The target is a SET domain-containing protein-lysine N-methyltransferase from Spirochaetota, possibly just one domain of the full protein. The site lies near its C-terminus, where helices and their flanking loops present hydrophobic side chains among lysines and polar amides.

Target sequence: MPMAINAGIFCMIEKRINKFGENGTFATKDIPKGTLLFSYSEWIEDEEFGWKVLTVEEAESLPDSEKDIFMKYGYDVDFGLVTGPTSDQYVINHSNFMNHSCDPNMWYDQDDNIVAKRDIRAGEELTIDYANFIVNFDQTFECGCGSVNCRKFIRKDDWKLLINEYQMNFPKFIQKEIKKLYVKIPV

The starting design is a 66-residue minibinder: MEFRTEEYTPEAREAALAAARERKPEETRYLTPEGLETLAEIFYRYQGSEEALDLALELMREFLNQ

All structures and outcomes here are computed predictions, not experimental measurements. Every target residue mentioned is numbered above 100, so lower numbers always belong to the binder.

At the start, F3 in the binder's N-terminal loop rests against target N149 and L161. Y30 and T32 form backbone hydrogen bonds with V183 and L181, respectively. Binder helix 3 runs past K160 and L161, while helix 4 covers a surface stretching from I163 to Y182.

Swapping in Y30→F and L59→M is predicted to leave an about equally good binder. In helix 2, F30 keeps the backbone bond to V183 but loses the tyrosine's packing against Y182 and I185. In helix 4, M59 still meets I163 and Q167 and also reaches F170. Both mutations may be tolerated, or their effects may cancel. The start remains the working design.

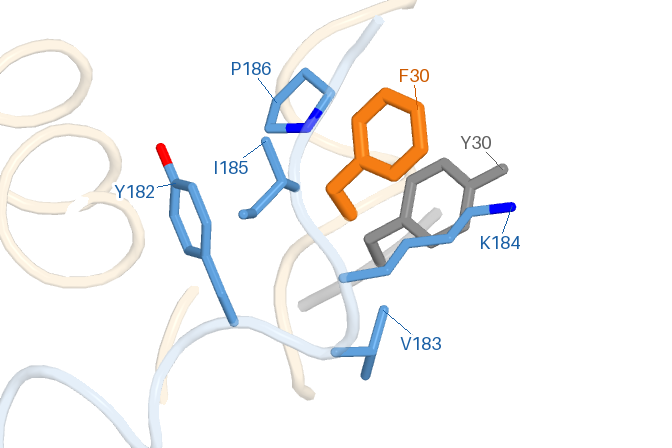
Y30→F beside target Y182 through P186, with the old side chain in gray, the new one in orange and target residues in blue. Dashes in these pictures mark polar contacts in a single prediction; some don't hold up in repeat predictions, and the text doesn't count them.

With L59→A and Q66→N, the binder is expected to bind the target far more readily. A59 still touches I163 and Q167 and adds a backbone hydrogen bond with Q167. At the binder's C-terminus, N66 stays against M168 and gains a backbone hydrogen bond with K179. Far along the chain, F3 now pairs its backbone with V148 and contacts R151. A smaller residue at 59 may let the binder seat differently, although this variant cannot separate the two mutations. Both enter the working design.

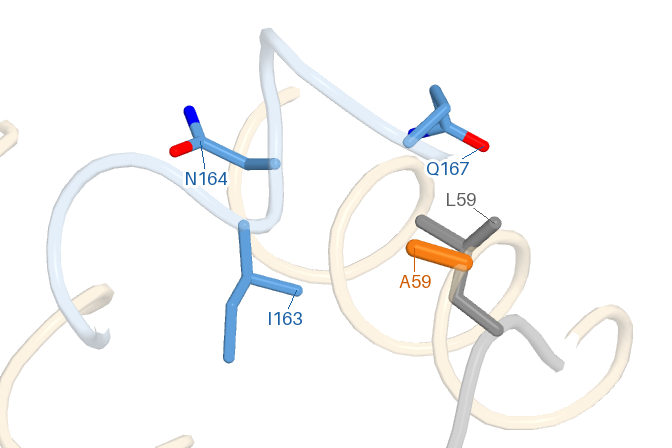
L59→A with target I163, N164 and Q167.

The binder is next modified through F3→W and R45→E, and its predicted affinity falls sharply. F3 had been lodged among N149, R151 and L161, with R45 of helix 3 also leaning on L161. The variant cannot be placed reliably on the target, so its contacts are unknown. The larger indole may not fit, or the charge reversal may be unfavorable. Neither mutation is kept.

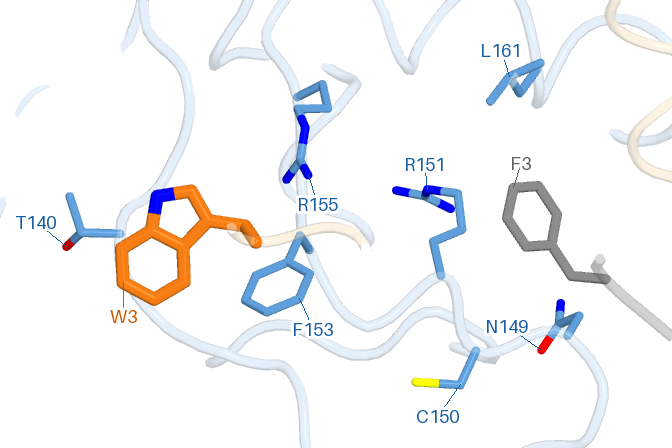
F3→W, laid onto the earlier design's pose, near target N149, C150, R151 and L161.

For F3→L and M60→F, the prediction is that binding is down by a wide margin. L3 retains only R151, giving up N149, L161 and the backbone bond to V148. In helix 4, F60 adds I163 and L181 to the methionine's contact with Y182, while elsewhere the salt bridge from E34 to K160 disappears. Broader packing at 60 apparently does not make up for these losses, and the working design stands.

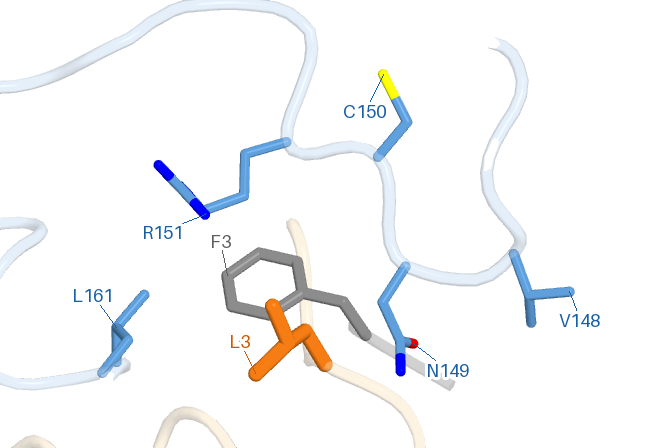
F3→L with target V148 through R151 and L161.

With A52→D and L55→F in helix 4, modelled affinity decreases greatly. Position 52 only grazes N164 before and after. F55 still lies against N164 but lacks the leucine's backbone hydrogen bond with Q167. A bulky ring could shift the helix, and a carboxylate near the interface could be costly to desolvate, but the small contact changes do not explain so large a drop. The pair is set aside.

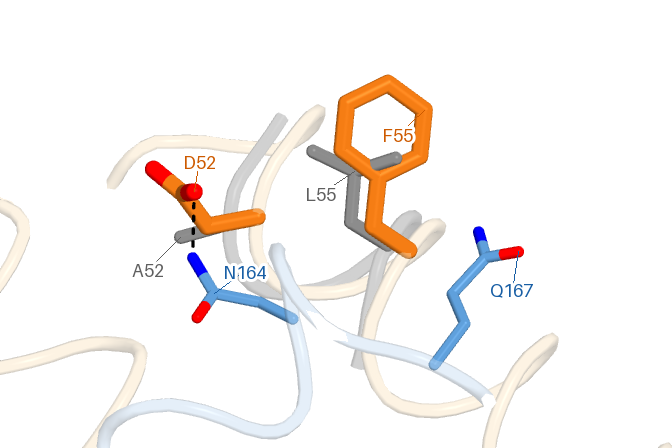
L55→F and A52→D with target N164 and Q167.

Introducing E41→R and M60→W is predicted to make a much weaker binder. R41 in helix 3 keeps L161 and forms a salt bridge with D157, and W60 spreads over I163, I178, L181 and Y182. However, F3 loses its hold on V148, R151 and L161. Added bulk may gain local contacts at the cost of displacing the N-terminal loop. The working design is unchanged.

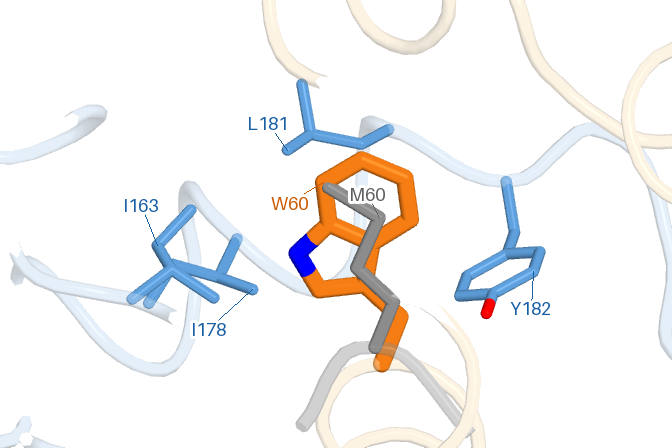
M60→W with target I163, I178, L181 and Y182.

Carrying E2→D and R45→K, the binder is expected to bind far less readily. Both mutations preserve charge, but the shorter D2 loses a glancing contact with V148, and neighboring F3 loses its backbone bond to that residue. K45 still meets L161, although I42 no longer does. The loop's backbone pairing may be sensitive even to conservative changes. Neither mutation goes forward.

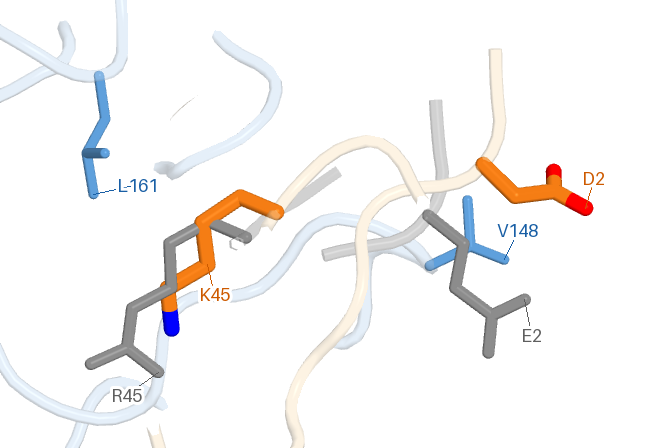
R45→K and E2→D with target V148 and L161.

When the binder is altered through Y30→M and G35→L, its computed affinity falls steeply. Y30 had lain against Y182 and P186 while bonding to the V183 backbone, and G35 in helix 3 had just brushed L181. No trustworthy bound arrangement emerges for the variant. Losing the ring and crowding the space beside the glycine are both plausible causes. Both mutations are dropped.

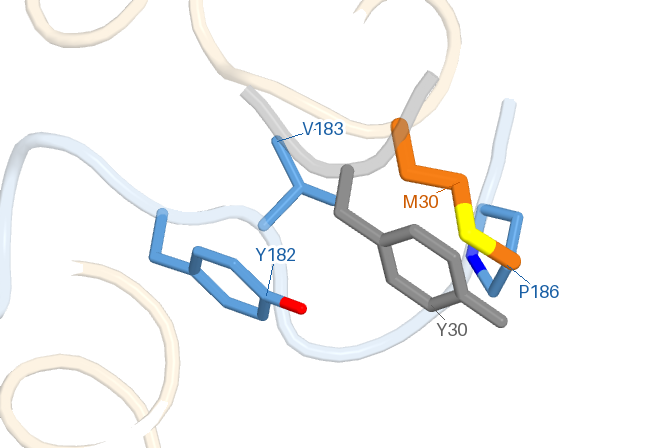
Y30→M, superposed on the earlier design's pose, with target Y182, V183 and P186.

The call for F63→L and N66→Q is that predicted binding is up. In helix 4, L63 keeps M168, Q175 and I178 while letting go of Q167 and K179. Q66, the starting residue again, stays on M168 without the backbone bond to K179. Leucine may fit this patch more comfortably than a rigid ring, though its effect is not isolated. The result also suggests that N66 is not needed to hold the earlier gain. Both mutations join A59 in the working design.

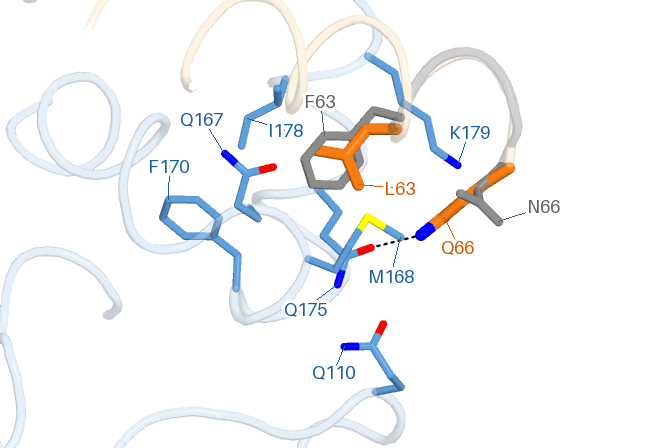
F63→L and N66→Q among target residues including Q167, M168, Q175, I178 and K179.

Given E27→I and M60→L, affinity is expected to decrease markedly. Position 27 in helix 2 hardly reaches Y182 with either side chain. L60 keeps L181 and Y182 and adds I178, but R29, R61 and L64 lose contacts with P186, Y182 and V183, respectively. Branching at 60 may disturb the fit of the target's tail, or isoleucine may be poorly suited to position 27. The working design stays as it is.

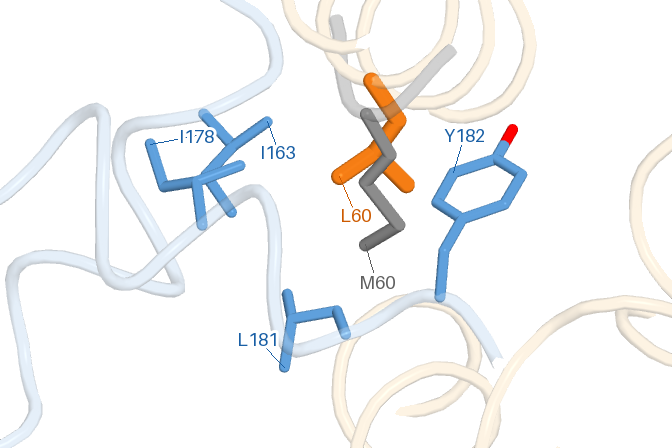
M60→L with target I163, I178, L181 and Y182.

Swapping in F3→I and E34→V leaves a far weaker binder in the prediction. Like leucine before it, I3 holds only R151, losing N149, C150, L161 and the backbone bond to V148. V34 in helix 3 still touches L181 but has no charge to pair with K160. Either loss could be responsible, and neither mutation is retained.

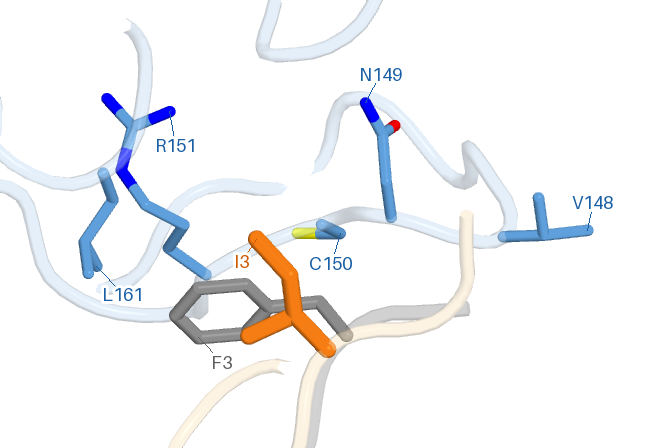
F3→I with target V148 through R151 and L161.

With L55→Y and Q66→R, the binder is predicted to bind less readily. Y55 preserves both the N164 contact and the backbone bond with Q167, and R66 adds a hydrogen bond to Q110 while staying on M168. These local contacts do not explain the decline, which may instead reflect R29 and Y30 parting from P186, and L64 from V183. The variant is not adopted.

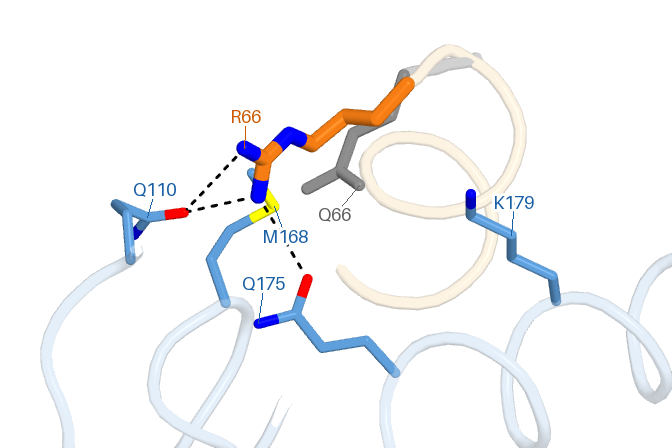
Q66→R with target Q110, M168, Q175 and K179.

The binder is modified through Y46→E and Q66→R, and its modelled affinity falls a long way. Y46 in helix 3 had hydrogen-bonded to the L161 backbone and rested against N164, while Q66 had touched M168. The variant has no dependable placement on the target. Since R66 still allowed a defined complex alongside Y55, suspicion falls on E46, which lacks the tyrosine's reach, ring and hydrogen-bond donor. The working design keeps Y46 and Q66.

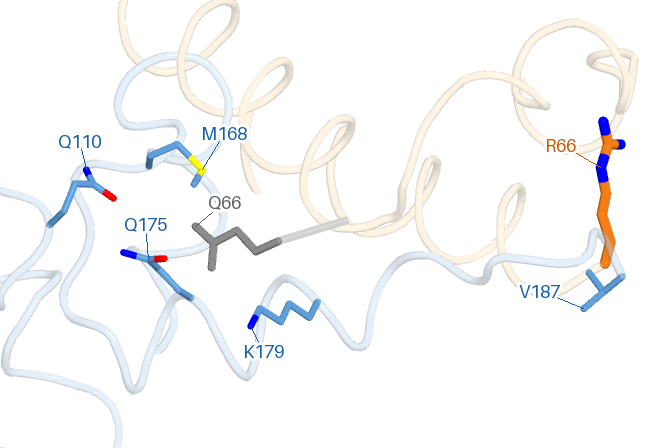
Q66→R, laid onto the earlier design's pose, with target Q110, M168, Q175, K179 and V187.

For Y30→V and Y46→F, computed binding is down heavily. Again the complex is too uncertain for its contacts to be read. Valine is probably too short to span Y182, K184 and P186 as Y30 does, and F46 lacks the hydroxyl that bonds to the L161 backbone. Either could account for the result, so both tyrosines stay.

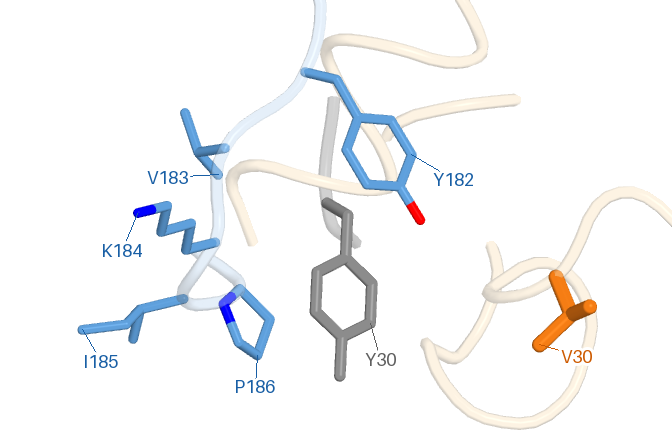
Y30→V, superposed on the earlier design's pose, with target Y182 through P186.

In the event of T5→W and Y30→M, affinity is predicted to decrease substantially. In the N-terminal loop, W5 trades the threonine's contacts with R151 and K152 for R155 and L161. M30 keeps only Y182, losing K184, P186 and the backbone bond to V183. Because F30 preserved that bond, an aromatic ring may help align the two backbones, though W5 could share the blame. Neither mutation is carried forward.

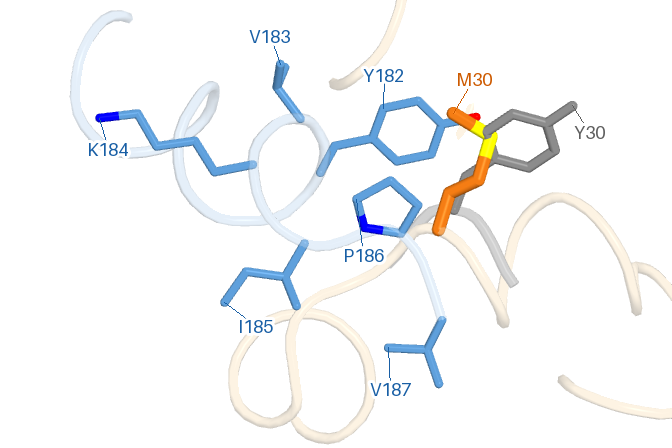
Y30→M with target Y182 through V187.

The best design overall differs from the start by L59→A and F63→L. It ranks far above the start in predicted binding, and its interface is modelled with confidence.

Final sequence: MEFRTEEYTPEAREAALAAARERKPEETRYLTPEGLETLAEIFYRYQGSEEALDLALEAMRELLNQ

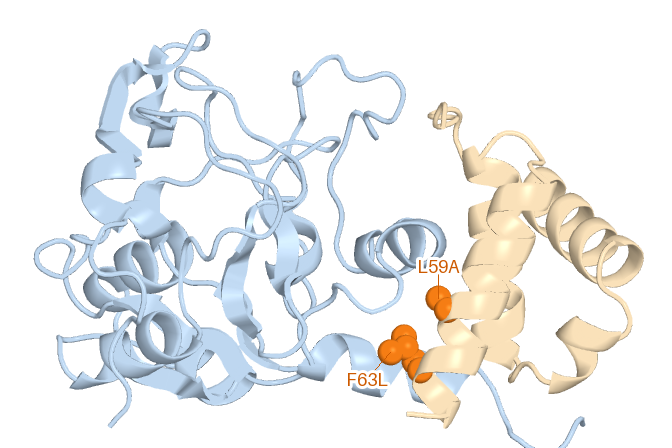
The final complex, with the target in pale blue, the binder in pale orange and the side chains changed by L59→A and F63→L as orange spheres.

The predictions favor a binder that holds both ends of this site and keeps helix 4 compact. At one end, phenylalanine at 3 packs among target N149, C150, R151 and L161 and pairs its backbone with V148. At the other, an aromatic residue at 30 lies along the target's tail, with backbone bonds from positions 30 and 32 to V183 and L181. Between them, the favored design has glutamate at 34 for K160 and tyrosine at 46 for the L161 backbone. On helix 4, it has leucine at 55, alanine at 59 against Q167, flexible methionine at 60 against L181 and Y182, and leucine at 63 against M168 and I178.

Because the mutations come in pairs, these individual preferences remain inferences. The predictions disfavor variants with aliphatic residues or tryptophan at 3, nonaromatic residues at 30, replacements for Y46, rings at 55, and rings or branching at 60. Above all, they argue against gaining extra local contacts at the expense of the backbone pairing at either end.